The target is an HPr domain-containing protein from Collinsella, and the sequence used here may represent just one domain of it. Its binding site is mostly helical, with charged side chains beside a small nonpolar patch. The binder is a nanobody (VHH) of 118 residues.

Target sequence: MLAACRAMGRGRAVELRRCRVVITFSHTITTPQGLHARPVVVICRAVLDHLSSVSVQLGERGASGSDMVGLMGLDGRGGDTLTFTIDGPDEHEVATEIRAICTQML

Starting nanobody: QVQLVQSGGGLVQAGGSLRLSCAASVRLFSNYVVGWYRQAPGKQRELVADISSNGDTHYADSGKGRFTISRDNAKNTVYLQMNRLKPEDTAVYYCHALRVGSSTDKAWGQGTQVTVSS

All structures and outcomes here come from predictions of the interface and its quality, and none has been checked by experiment. Numbering runs sequentially along each chain, without an antibody scheme.

At the start, the nanobody's framework rests against target His92 and Glu93, while its CDR loops reach target Asp49 and the stretch from Thr96 to Gln104. Each round makes an edit to the baseline, the best nanobody so far, and is judged against it.

## Round 1: Asp50→Asn

Asp50 in CDR2 packs against and hydrogen-bonds to target Thr96, and forms a salt bridge with target Arg99. With asparagine in its place, predicted affinity decreases sharply. The variant has no reliable binding pose. Since asparagine is similar in shape but neutral, the missing charge is the likely cause.

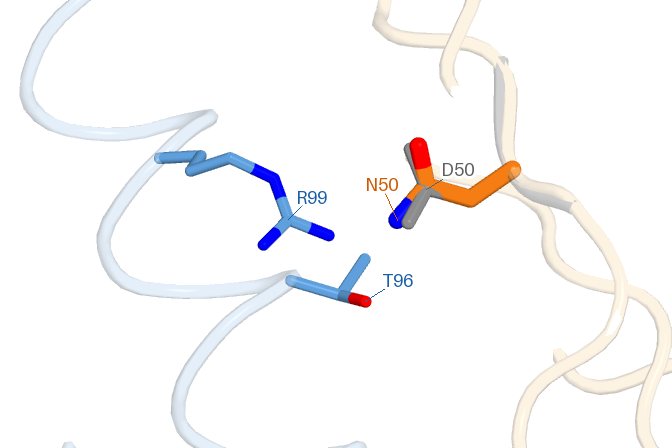
Asp50→Asn near target Thr96 and Arg99, with the old side chain in gray, the new one in orange and target residues in blue. Only one of the repeated predictions is pictured each time, with dashes for its possible hydrogen bonds; only those that persist from model to model count as bonds in the text.

## Round 2: Leu98→Val

This edit shortens CDR3's Leu98, which lies against target Glu97. The variant is far inferior by the score and cannot be placed on the target with confidence. Valine branches closer to the backbone and may fail to fill the space that leucine occupies.

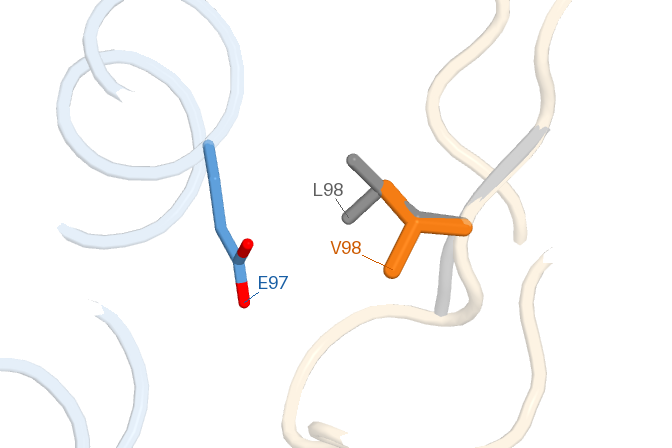
Leu98→Val beside target Glu97.

## Round 3: Leu98→Arg

The same leucine, still against target Glu97, becomes a positively charged arginine. Predicted affinity decreases steeply, and no dependable complex emerges. An acidic neighbour does not guarantee a salt bridge: leucine may be covering the glutamate's nonpolar stem, in a space that suits arginine poorly.

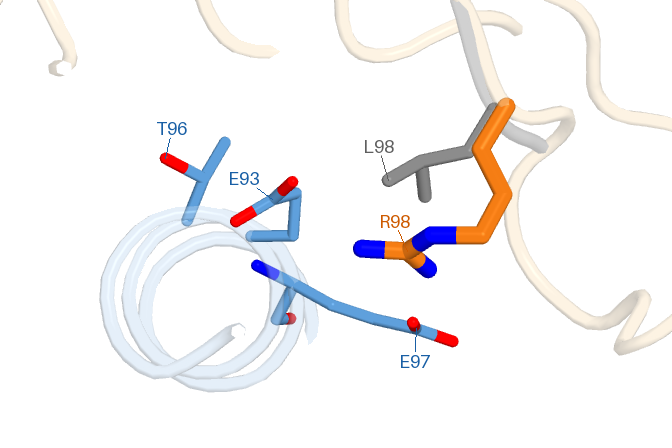
Leu98→Arg with target Glu93, Thr96 and Glu97.

## Round 4: Val100→Gly

Val100 in CDR3 nestles against target Ala100, Ile101 and Gln104, and glycine removes its side chain. The result is a large decrease in predicted affinity, with the pose left uncertain. The edit probably uncovers the nonpolar patch and may also loosen the loop.

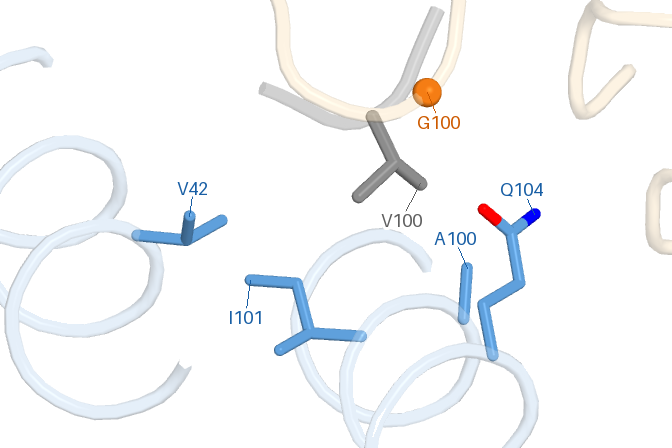
Val100→Gly among target Val42, Ala100, Ile101 and Gln104.

## Round 5: Lys106→Thr

Threonine replaces Lys106, a CDR3 residue that only grazes target His50 and Glu97. By the score, this design is much inferior. Its contacts cannot be read reliably, but lysine's positive charge may help near the acidic Glu97 even without close contact.

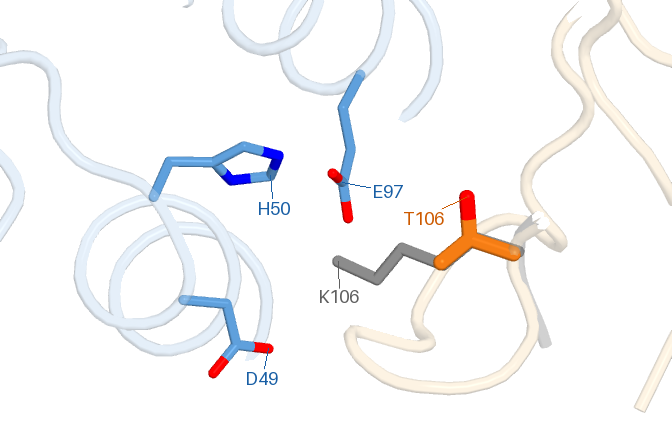
Lys106→Thr near target Asp49, His50 and Glu97.

## Round 6: His58→Trp

His58 in CDR2 leans on target Arg99 and hydrogen-bonds to it. When it becomes tryptophan, predicted affinity decreases greatly, and the model settles on no convincing arrangement. The larger ring may crowd the arginine, and it lacks histidine's hydrogen-bond-accepting nitrogen.

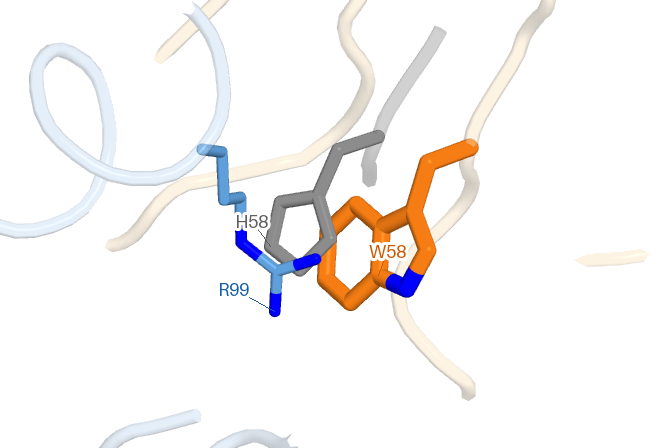
His58→Trp beside target Arg99.

## Round 7: Ser52→Tyr

Ser52 in CDR2 makes no lasting contact with the target. Changing it to tyrosine increases predicted affinity, and the edit joins the baseline. The ring packs against target Arg99 and Ala100, while binder Asn54 comes to rest on target Thr103. Binder Asp50 loses its salt bridge to Arg99, so that pairing is not indispensable in this model. Filling unused space along the helix seems to outweigh the loss.

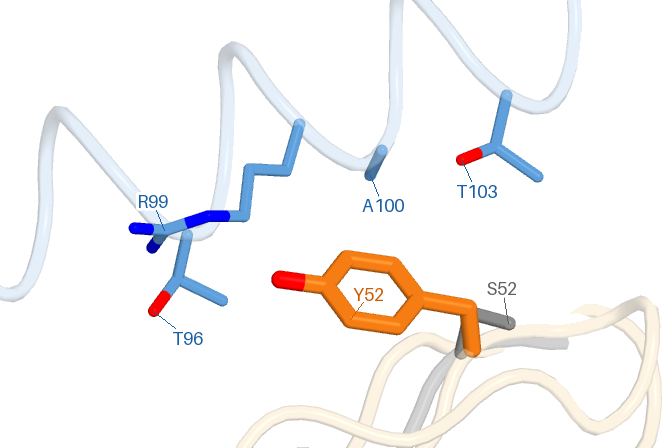
Ser52→Tyr with target Thr96, Arg99, Ala100 and Thr103.

## Round 8: Val100→Ile

Isoleucine adds one carbon to binder Val100, which touches target Ala100, Ile101 and Gln104. The design is far inferior to the baseline by the score. Isoleucine keeps the contacts with Ala100 and Ile101 but not Gln104, and binder Tyr52 takes over from Asn54 against target Thr103. The extra bulk may disturb a close fit.

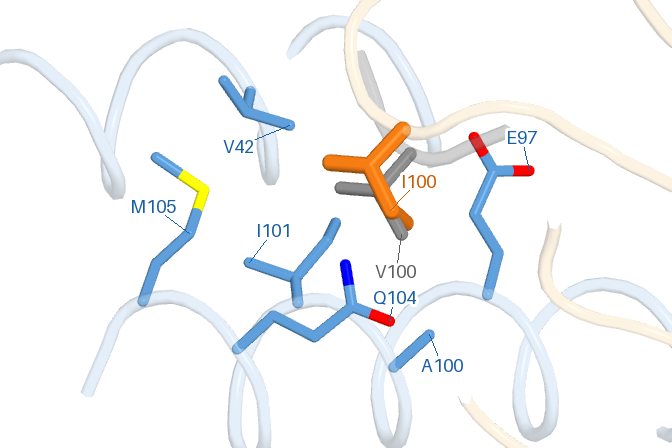
Val100→Ile among target Val42, Glu97, Ala100, Ile101, Gln104 and Met105.

## Round 9: Leu98→Ile

Binder Leu98, the neighbour of target Glu97, is exchanged for its isomer. Predicted affinity decreases markedly, and no trustworthy pose remains. Size and hydrophobicity hardly change, which points to shape: isoleucine, like valine, branches right next to the backbone.

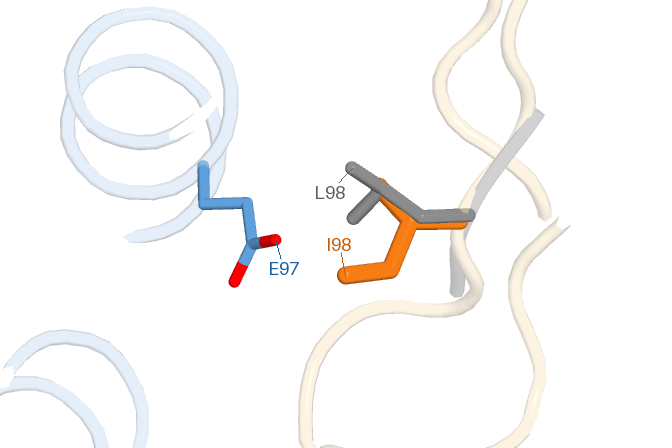
Leu98→Ile beside target Glu97.

## Round 10: Val33→Tyr

Val33 in CDR1 sits against target Ala100. A tyrosine here is much inferior by the score and leaves the binding geometry unresolved. The target's small alanine probably lets the helix approach too closely to leave room for a ring at this position.

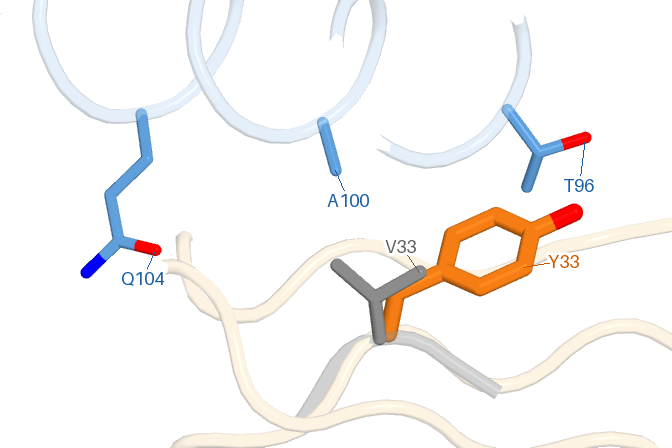
Val33→Tyr near target Thr96, Ala100 and Gln104.

## Round 11: Tyr52→Asp

Aspartate replaces binder Tyr52, whose ring covers target Arg99 and Ala100. A steep decrease in predicted affinity follows, without a credible model of the complex. Any attraction to the arginine apparently fails to make up for losing the ring and placing a charge beside alanine.

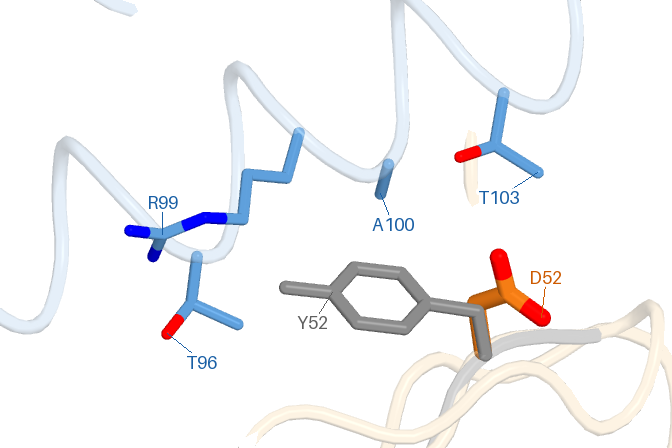
Tyr52→Asp with target Thr96, Arg99, Ala100 and Thr103.

## Round 12: Leu98→Lys

This edit puts a flexible, positive lysine where binder Leu98 meets target Glu97. By the score it is far inferior, and its placement is uncertain. As with arginine, an opposite charge seems no substitute for leucine's fit.

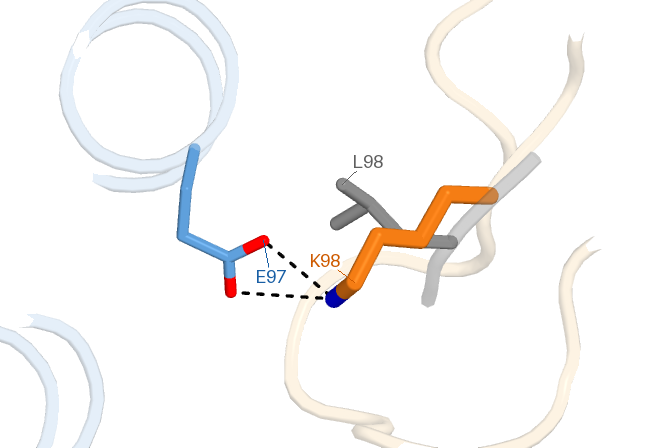
Leu98→Lys beside target Glu97.

## Round 13: Val33→Ile

Binder Val33, in contact with target Ala100, grows by a single carbon. Predicted affinity decreases sharply, with no reliable pose to inspect. Taken with the tyrosine result, this suggests that there is little spare room around the valine.

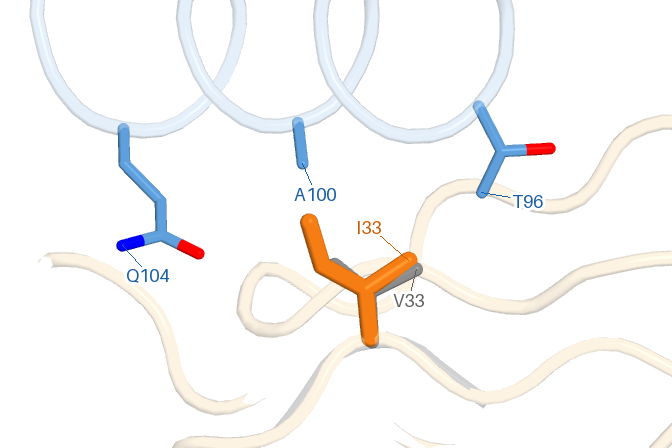
Val33→Ile near target Thr96, Ala100 and Gln104.

## Round 14: Ser53→Arg

Ser53 in CDR2 hydrogen-bonds to target Gln104. The arginine variant is superior by the score and becomes the baseline, keeping Tyr52. Arginine lies against Gln104 in place of the hydrogen bond, and binder Asn54 loses touch with target Thr103. The longer side chain may cover more surface, though the contacts do not clearly explain the gain.

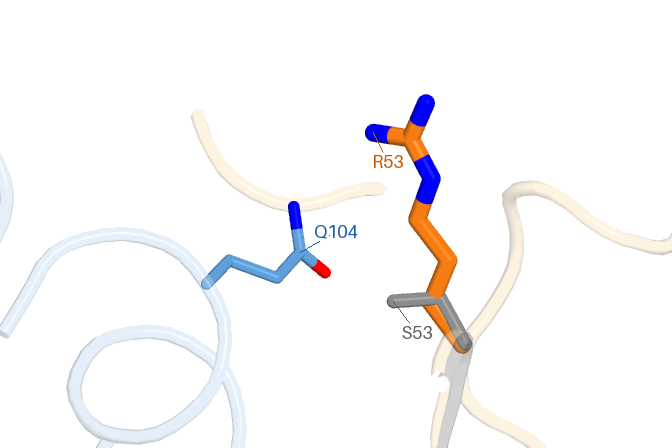
Ser53→Arg beside target Gln104.

## Round 15: Lys106→Arg

Binder Lys106, which just brushes target His50 and Glu97, becomes arginine and stays positive. Predicted affinity increases, so the edit is carried forward with Tyr52 and Arg53. Arg106 forms a salt bridge with target Glu97. Its longer reach and broad charged tip probably turn a loose attraction into a steady pairing.

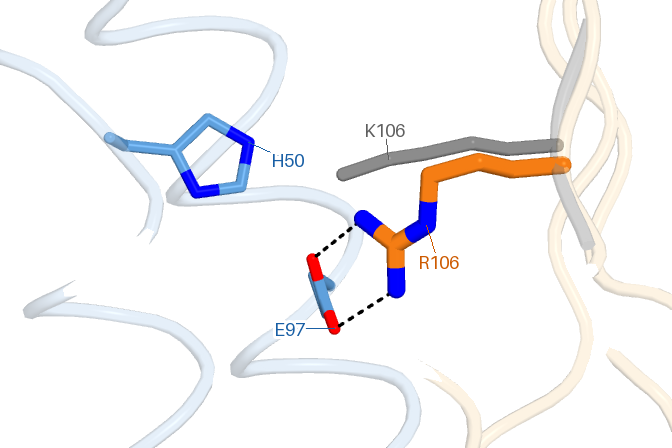
Lys106→Arg with target His50 and Glu97.

## Round 16: Thr104→Ile

Thr104 in CDR3 has no consistent partner on the target. With isoleucine there, predicted affinity is essentially unchanged, and the baseline keeps threonine. The new side chain finds no partner either, which likely explains why the change in polarity matters so little.

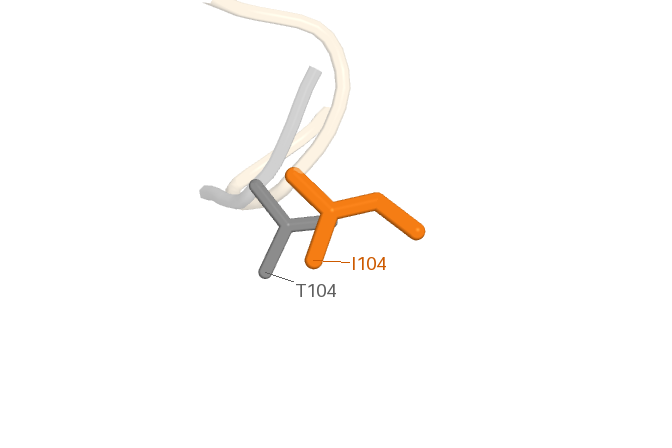
Thr104→Ile, with no target residue near enough to be drawn.

## Round 17: Val100→Ile

The edit from round 8 is now made on a baseline that also carries Arg53 and Arg106, with Val100 still against target Ala100, Ile101 and Gln104. Again predicted affinity decreases greatly. This time isoleucine retains all of valine's partners, so the contacts do not account for the result. Subtle crowding fits both rounds better than the loss of Gln104 does.

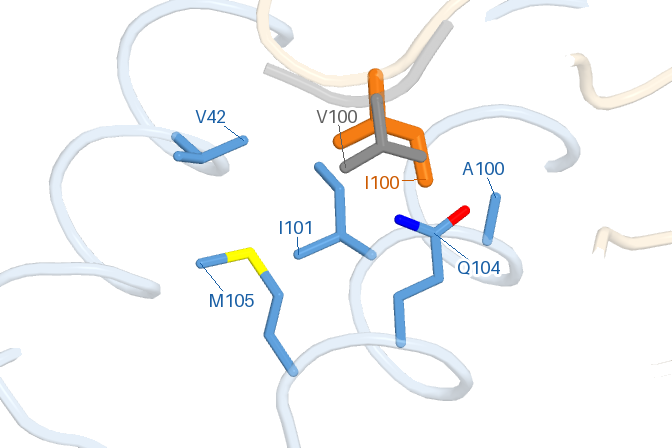
Val100→Ile among target Val42, Ala100, Ile101, Gln104 and Met105.

## Round 18: Arg106→Thr

Threonine takes the place of binder Arg106, the salt-bridge partner of target Glu97. The variant is far inferior by the score and has no well-defined pose. Threonine fares badly against both lysine and arginine, suggesting that this position needs length and positive charge.

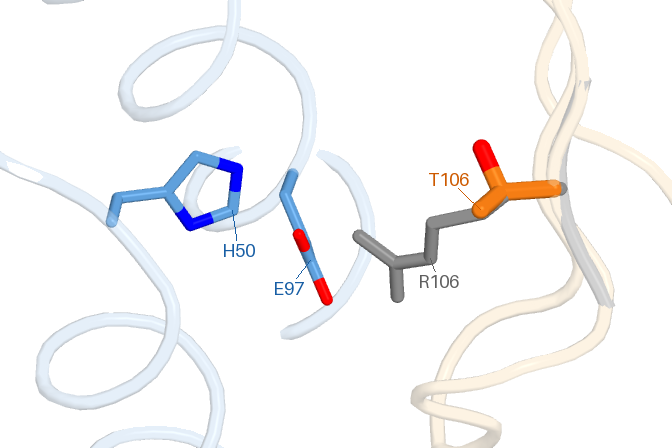
Arg106→Thr near target His50 and Glu97.

## Round 19: Tyr52→Phe

This edit removes the hydroxyl from binder Tyr52, which rests on target Arg99 and Ala100. Predicted affinity increases, and phenylalanine is kept. Its ring holds the same contacts and also reaches target Thr103. In the framework, Gln44 gains a hydrogen bond to the backbone of target Gly88 and packs against target Pro89, while binder Glu46 meets target His92. Without the hydroxyl, the ring may sit more snugly and let the whole nanobody settle.

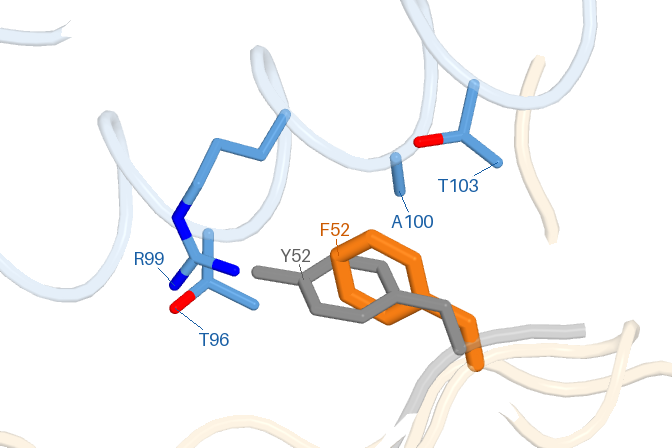
Tyr52→Phe with target Thr96, Arg99, Ala100 and Thr103.

## The resulting design

The best design combines Ser52→Phe, Ser53→Arg and Lys106→Arg. It is far superior to the starting nanobody by the score, and its interface is predicted with confidence.

Final nanobody: QVQLVQSGGGLVQAGGSLRLSCAASVRLFSNYVVGWYRQAPGKQRELVADIFRNGDTHYADSGKGRFTISRDNAKNTVYLQMNRLKPEDTAVYYCHALRVGSSTDRAWGQGTQVTVSS

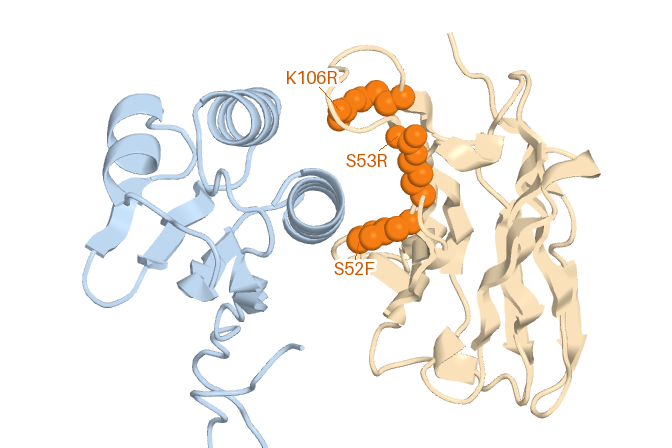
The whole final complex, with the target in pale blue, the binder in pale orange and the side chains that differ from the start as orange spheres.

## What this target wants from a binder

The predictions favor closely fitted nonpolar side chains along the target helix: binder Val33 on target Ala100, binder Leu98 on target Glu97, and binder Val100 on target Ala100, Ile101 and Gln104. There is room for more at binder position 52, where an aromatic ring, preferably phenylalanine, lies across target Arg99, Ala100 and Thr103.

Around this core, they favor well-placed polar partners. In the final model, binder Asp50 hydrogen-bonds to target Thr96 and once again forms a salt bridge with target Arg99, which also hydrogen-bonds to binder His58. Binder Arg106 pairs with target Glu97, and binder Ser103 with target Asp49. Arginine is preferred to serine at binder position 53, although it has no steady contact in the final complex.

The framework contributes too, with Tyr37, Gln44, Arg45, Glu46, Leu47 and Trp108 gathered around target Gly88, Pro89, His92 and Glu93. This includes a salt bridge from binder Arg45 to target Glu93. No edit probes these positions, so their tolerance is unknown.

The predictions argue against neutralizing binder Asp50, enlarging Val33 or His58, making Val100 larger or smaller, and placing aspartate at 52 or threonine at 106. At binder position 98, neither a differently branched side chain nor a positive one can stand in for leucine. Overall, they favor building on positions that make little or loose contact while preserving the shapes already packed against the helix.